The target was a bacterial ribonuclease.

Target sequence: MAVLESIRQGGPFPYRKDGSVFHNRERLLPTRPRGYYREYTVPTPGARDRGARRIVTGGEPPEVFYYTADHYRSFRRIEPLP

Starting nanobody binder: EVQLVESGGGLVQPGRSLTLSCAASGFTIGNDLLTWYRQAPGKQRELVAFILDVLTYYADSVKGRFTISRDNAKNSIYLQMNSLRPEDTALYYCAARVQLTGNPDDVTYYWGQGTQVTVSS

Backbone model:
Amino acid sequence: MAVLESIRQGGPFPYRKDGSVFHNRERLLPTRPRGYYREYTVPTPGARDRGARRIVTGGEPPEVFYYTADHYRSFRRIEPLP
Amino acid sequence: EVQLVESGGGLVQPGRSLTLSCAASGFTIGNDLLTWYRQAPGKQRELVAFILDVLTYYADSVKGRFTISRDNAKNSIYLQMNSLRPEDTALYYCAARVQLTGNPDDVTYYWGQGTQVTVSS
């Protein structure tokens, strides 16, 4: 929720790597030109699993949103339903 | 067979609270996108809230009043609706977007039939 708002607004981002290019090297997301995907941290409050949650956006302005809870090992789409 | 079954609707006075439940069967609701929608007669369907892992979303019209939650042990999601208003009157239903493969764009949707919420004096 707060992360999605920050992404839409272009910030603020509390983590240094937020907004970095996500390279999609394992091709779990659709193939796109370099720089199409960017990654953002989703905080895990009180969790044993630190820093594994991310949102990956595609496009500028962002047109697709993917979510990972396991540090890019699997993804779920988080786009609004029709 | 996949089913989503809503319950907890009813007739209540303004300012009161209701809890809606959506029980899933035929699949496990772990990491799938679960959504509450509502539709009033003569109006377009409105997304109310969704939950995906730790991510939640609320429509502006319900922010601060409604809370979505998930109970994996009961394979269910809930919508706690506080400070109800007449404009919340609608058929409320849940939907699940289930991912079929490791491809996050390879999804199928399941819909419940809904539970009526009427907020009136």

All structures and binding effects here were model predictions, so experiments could show something different.

## Variant 1

The binder received glutamate in place of Asn31, tryptophan in place of Leu52 and phenylalanine in place of Gln99. All three originals contacted target Arg76, while Leu52 also met target Tyr67 and Gln99 hydrogen-bonded to the target's Phe75 backbone.

Against the target, this variant showed a large loss in predicted affinity. It could not be placed reliably. Two bulky rings may have crowded the area around Arg76.

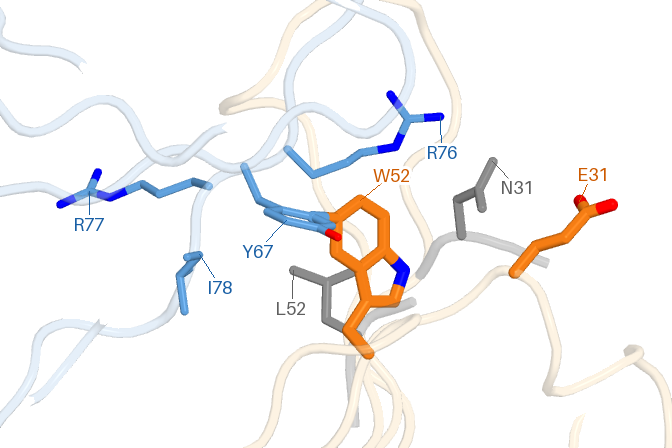
Tryptophan in place of Leu52 and glutamate in place of Asn31 (old side chains gray, new orange), with target Tyr67, Arg76, Arg77 and Ile78 in blue. Dashes in these pictures mark polar contacts in a single prediction; the description keeps to bonds found in a majority of the models.

## Variant 2

The edits were lysine in place of Leu52, methionine in place of Val54 and aspartate in place of Gln99. Leu52 and Gln99 lay against target Arg76, and Val54 against target Arg53.

Once they were made, the modelled interaction was severely undermined. No dependable binding arrangement emerged, though a lysine beside the target's positive Arg76 was a plausible liability.

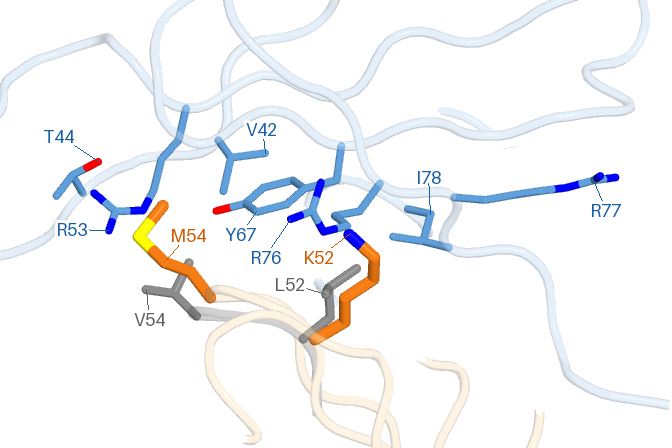
Lysine in place of Leu52 and methionine in place of Val54, overlaid on the earlier pose near target Arg53, Tyr67 and Arg76.

## Variant 3

Next came isoleucine in place of Phe50, phenylalanine in place of Asp53 and lysine in place of Tyr109. Binder Asp53 had formed a salt bridge with target Arg53 and a hydrogen bond with target Tyr67; the other two made little contact.

With these included, the binder was predicted to underperform the current lead, still the starting design, by a wide margin. Phe53 rested against target Tyr67 and Arg76 but could supply neither polar bond, which probably contributed.

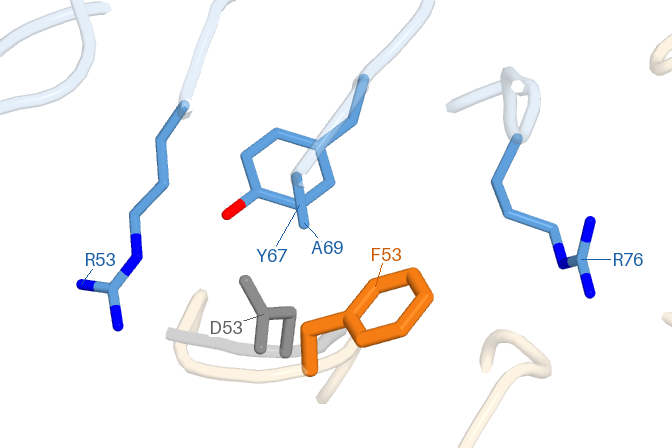
Phenylalanine in place of Asp53, with target Arg53, Tyr67 and Arg76.

## Variant 4

This variant had phenylalanine in place of Val54, tyrosine in place of Pro104 and isoleucine in place of Asp105. Val54 had touched target Arg53, and Pro104 target Tyr66, Phe75 and Arg76. Asp105 had hydrogen-bonded to Tyr66 and formed a salt bridge with target Arg77.

The computed interaction lost strength against the current lead. Phe54 added target Pro45 and Tyr104 shifted toward target Leu29 and Pro30, but Ile105 held nothing steadily. The new packing apparently could not repay the lost contacts.

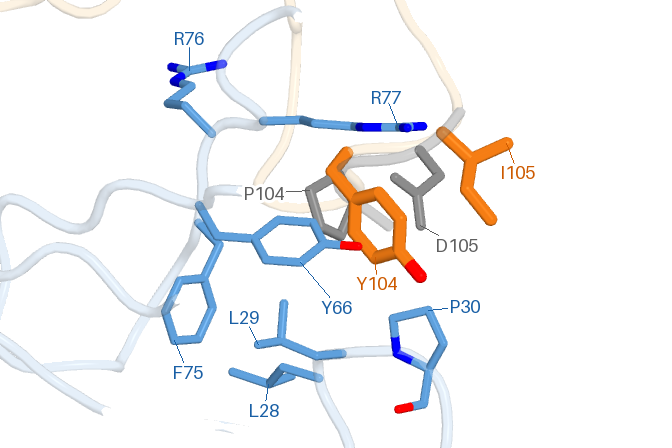
Tyrosine in place of Pro104 and isoleucine in place of Asp105, with target Leu29, Pro30, Tyr66 and Arg77.

## Variant 5

The single edit was alanine in place of Gly102, a CDR3 residue that only grazed target Leu28.

Predicted affinity stayed about level with the current lead, and the edit was not kept. Ala102 had no lasting target contact, suggesting that its methyl group sat outside the interface.

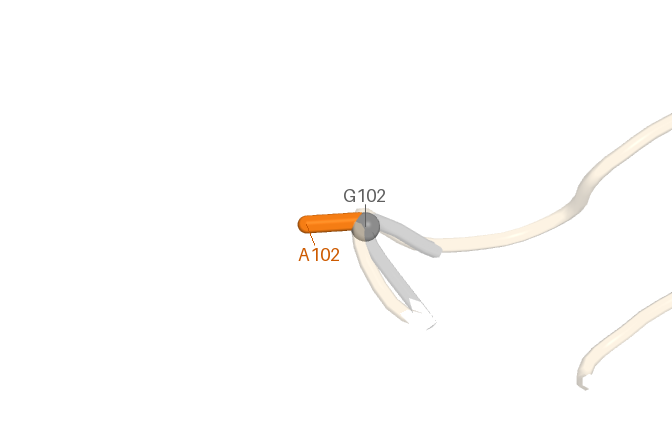
Alanine in place of Gly102, with no target residue near enough to draw.

## Variant 6

The binder took isoleucine in place of Phe50, histidine in place of Arg97 and leucine in place of Pro104. Phe50 had brushed target Ile78, Arg97 had hydrogen-bonded to the target's Arg77 backbone, and Pro104 had sat against target Tyr66, Phe75 and Arg76.

The prediction was a loss in affinity. His97 lay along target Arg77 to Glu79, and Leu104 traded Arg76 for target Leu29. Binder Asn31 and Gln99 lost their hydrogen bonds to the target, so the new contacts may have displaced better ones.

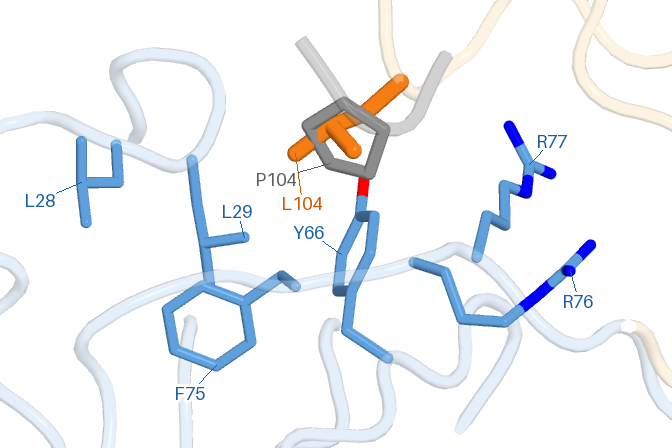
Leucine in place of Pro104, with target Leu29, Tyr66, Phe75 and Arg76.

## Variant 7

Here tyrosine went in place of Val107, a CDR3 residue with no consistent target contact.

Once this edit was made, the predicted interaction was strengthened, and the variant became the current lead. Tyr107 only skimmed target Arg77, which hardly explained the gain. The benefit may have been indirect: binder Leu33 met target Ile78, binder Tyr37 hydrogen-bonded to target Glu79, and binder Leu55 changed partners.

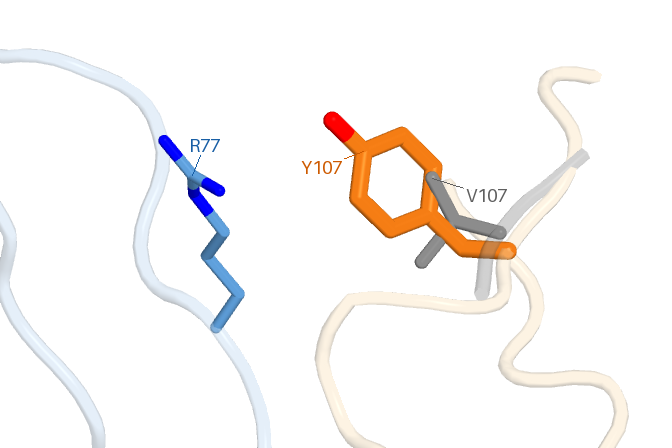
Tyrosine in place of Val107, with target Arg77.

## Variant 8

The edits were aspartate in place of Asn31, glutamine in place of Arg97 and isoleucine in place of Val98. Asn31 had a backbone hydrogen bond to target Arg76, and Val98 had no stable partner. Arg97 bonded to the target backbone and paired with target Glu79, but sat near the positive target Arg77.

With these included, the binder was expected to outbind the current lead, and all three were carried forward. Gln97 hydrogen-bonded to the backbone of Arg77 and Glu79, while contacts at positions 31 and 98 were unchanged. Relief of charge repulsion was a reasonable explanation, though no edit was tested alone.

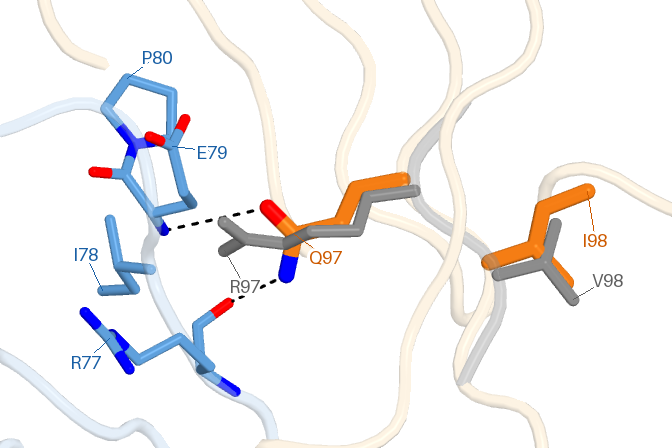
Glutamine in place of Arg97 and isoleucine in place of Val98, with target Arg77 through Pro80.

## Variant 9

This one combined phenylalanine in place of Val54, glutamate in place of Gln99 and alanine in place of Asp105. On the target, Val54 had touched Pro45 and Arg53, Gln99 Phe75 and Arg76, and Asp105 Tyr66 and Arg77.

The modelled interaction lost a great deal of strength against the current lead. Phe54 kept the same partners, and Glu99 exchanged a hydrogen bond for a salt bridge with Arg76. Ala105 gave up both of aspartate's polar bonds, possibly the larger cost.

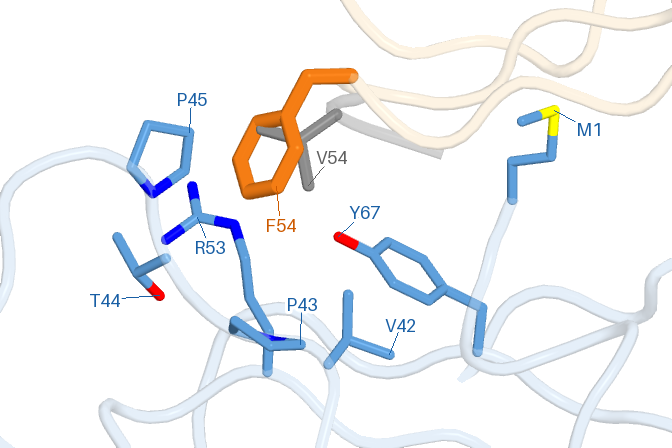
Phenylalanine in place of Val54, with target Val42, Pro45, Arg53 and Tyr67.

## Variant 10

Methionine went in place of Pro104, which had nestled against target Tyr66, Phe75 and Arg76.

Predicted affinity was diminished versus the current lead. Met104 reached target Leu29 but left Arg76, and binder Gln99 lost its hold on Phe75 and Arg76. Proline's ring restricts the backbone, so it probably maintained a loop shape that methionine could not.

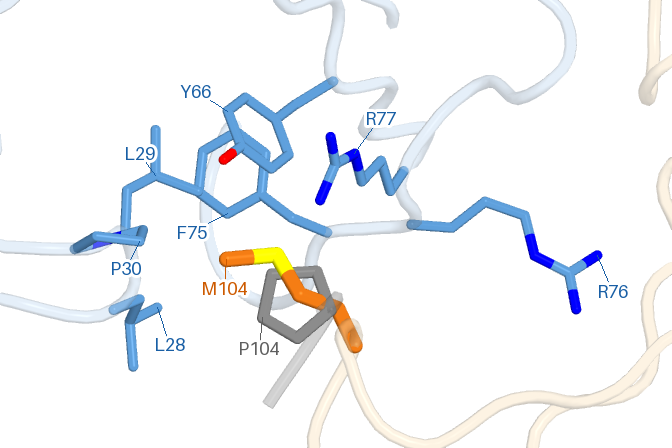
Methionine in place of Pro104, with target Leu29, Tyr66, Phe75 and Arg76.

## Variant 11

The binder received glutamate in place of Asp32, aspartate in place of Asn103 and isoleucine in place of Tyr109. Asp32 had a salt bridge with target Arg76, Asn103 had no regular contact, and Tyr109 touched and hydrogen-bonded to target Glu79.

This variant showed a gain in computed affinity and became the current lead. Glu32 kept the bridge, Asp103 stayed off the target, and Ile109 still touched Glu79. Binder Phe50 and Pro104 picked up target Pro82 and Leu28, respectively, hinting at a closer fit that could not be credited to one edit.

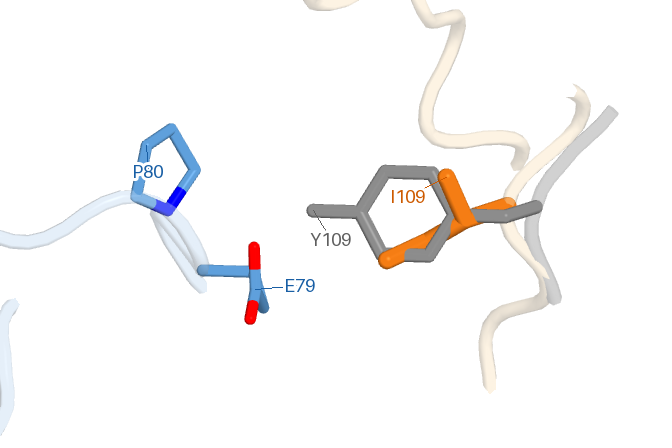
Isoleucine in place of Tyr109, with target Glu79 and Pro80.

## Variant 12

Next were methionine in place of Phe50, lysine in place of Thr56 and tyrosine in place of Asp105. On the target, Phe50 had covered Leu4, Ile78, Pro80 and Pro82, Thr56 had grazed Met1 and Leu4, and Asp105 had held Tyr66 and Arg77.

Once these were made, the predicted interaction was badly undermined. Lys56 leaned on Met1, and Met50 kept only Ile78 and Pro80. Tyr105 preserved the hydrogen bond to Tyr66 but not the salt bridge. Reduced nonpolar coverage and the missing charge may both have mattered.

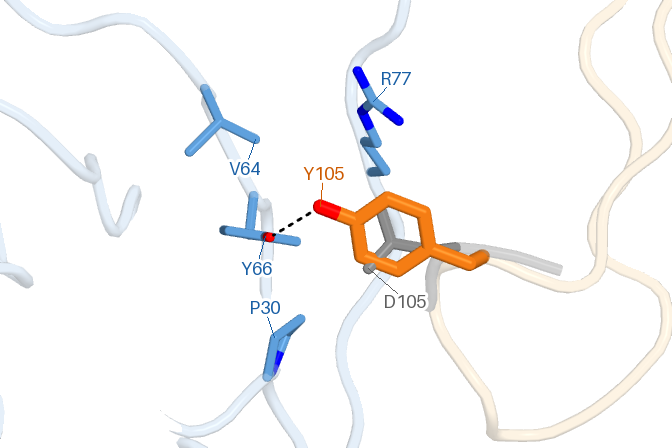
Tyrosine in place of Asp105, with target Pro30, Tyr66 and Arg77.

## Variant 13

Asparagine went in place of Ile109, which had rested against target Glu79.

With this edit, the binder was predicted to track the current lead closely, so isoleucine stayed. Asn109 scarcely reached Glu79, while binder Gln99 gained a hydrogen bond to target Arg76. The packing at 109 seemed either minor or easily compensated.

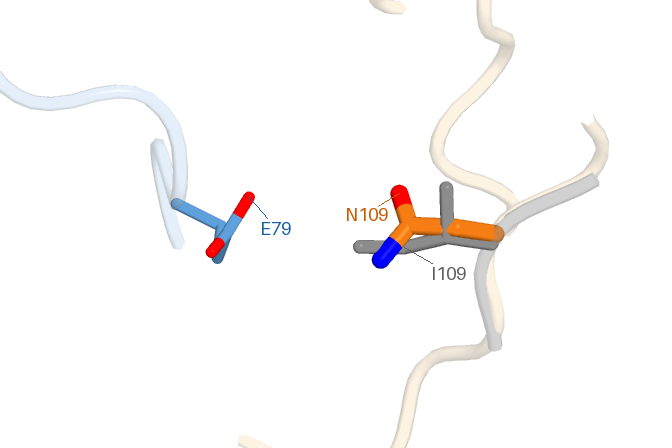
Asparagine in place of Ile109, with target Glu79.

## Variant 14

The edits were aspartate in place of Leu52 and tryptophan in place of both Pro104 and Asp105. Leu52 had touched target Tyr67, Arg76 and Ile78, and the CDR3 pair had engaged the patch around target Tyr66 and Arg77.

The computed interaction was far weaker than the current lead's. There was no trustworthy pose to inspect, but charging a packing position and forcing two large rings into a fitted loop were both plausible causes.

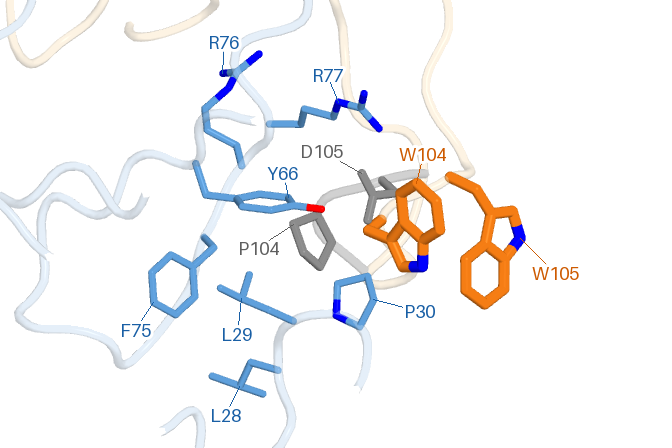
Tryptophan in place of Pro104 and Asp105, overlaid on the earlier pose near target Tyr66, Phe75, Arg76 and Arg77.

## Variant 15

Isoleucine went in place of Tyr57, which had lain against target Leu4 and Pro82.

Expected affinity fell below that of the current lead. Ile57 kept both partners, but binder Phe50 lost those same two, and binder Leu47 lost target Pro80. The tyrosine ring may have organized the packing of its neighbors.

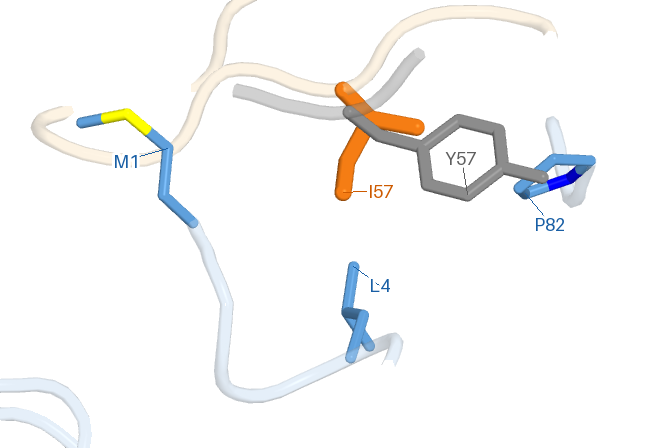
Isoleucine in place of Tyr57, with target Met1, Leu4 and Pro82.

## Variant 16

This variant carried tyrosine in place of Phe50, histidine in place of Leu55 and alanine in place of Pro104. Phe50 had covered target Leu4, Ile78, Pro80 and Pro82, and Leu55 target Val42, Ile55 and Tyr67. Pro104's partners included target Leu28, Leu29 and Tyr66.

The result was a large loss in predicted affinity. Tyr50 traded its packing for target Leu81 and hydrogen bonds to the target's terminal residues. His55 lost target Ile55, and Ala104 lost Leu28 and Leu29. More polar or smaller side chains probably suited these greasy surfaces poorly.

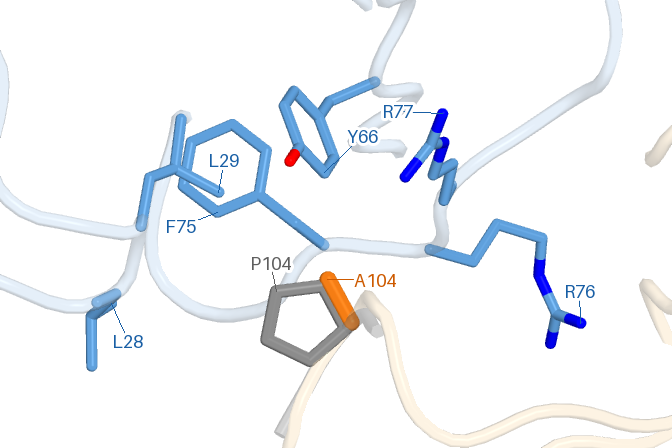
Alanine in place of Pro104, with target Leu28, Leu29, Tyr66 and Phe75.

## Variant 17

Tryptophan went in place of Leu33, a CDR1 residue that had sat against target Ile78 and Pro80.

Once it was in, the modelled interaction was greatly undermined. Trp33 touched target Ile78 and Glu79, while binder Leu47 and Phe50 both lost Pro80, and Phe50 also lost Ile78. The large ring likely pushed the target's tail out of position.

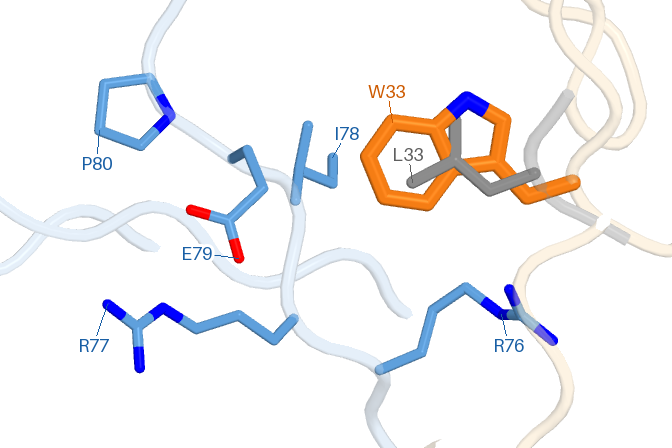
Tryptophan in place of Leu33, with target Arg76 through Pro80.

## The best design and its lessons

Variant 11 was the overall best, predicted to bind far better than the start. It carried Asp31, Glu32, Gln97, Ile98, Asp103, Tyr107 and Ile109.

Final sequence: EVQLVESGGGLVQPGRSLTLSCAASGFTIGDELLTWYRQAPGKQRELVAFILDVLTYYADSVKGRFTISRDNAKNSIYLQMNSLRPEDTALYYCAAQIQLTGDPDDYTIYWGQGTQVTVSS

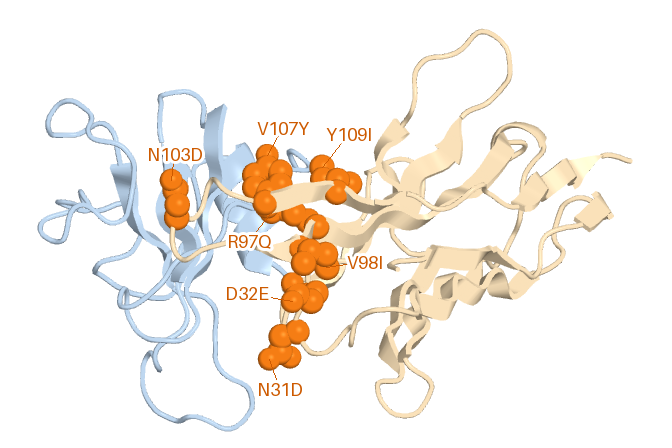
The final complex, with the target pale blue, the binder pale orange and the changed side chains as orange spheres.

The predictions favored a nonpolar cradle for the target's Leu4 and C-terminal tail, built from binder Leu33, Leu47, Phe50 and Tyr57. Single edits supported moderate size at 33, tyrosine at 57 and 107, and proline at 104. Binder Leu52, Val54 and Leu55 supplied aliphatic packing around target Tyr67 and Arg53.

They also favored acidic binder residues at 32, 53 and 105, facing target Arg76, Arg53 and Arg77, and a neutral hydrogen-bonding residue at 97, although that evidence came from combined edits. Positions 102 and 109 tolerated the single edits tried. The things to avoid were removing those acids, replacing Pro104, and putting bulky or polar side chains into the closely fitted nonpolar patches.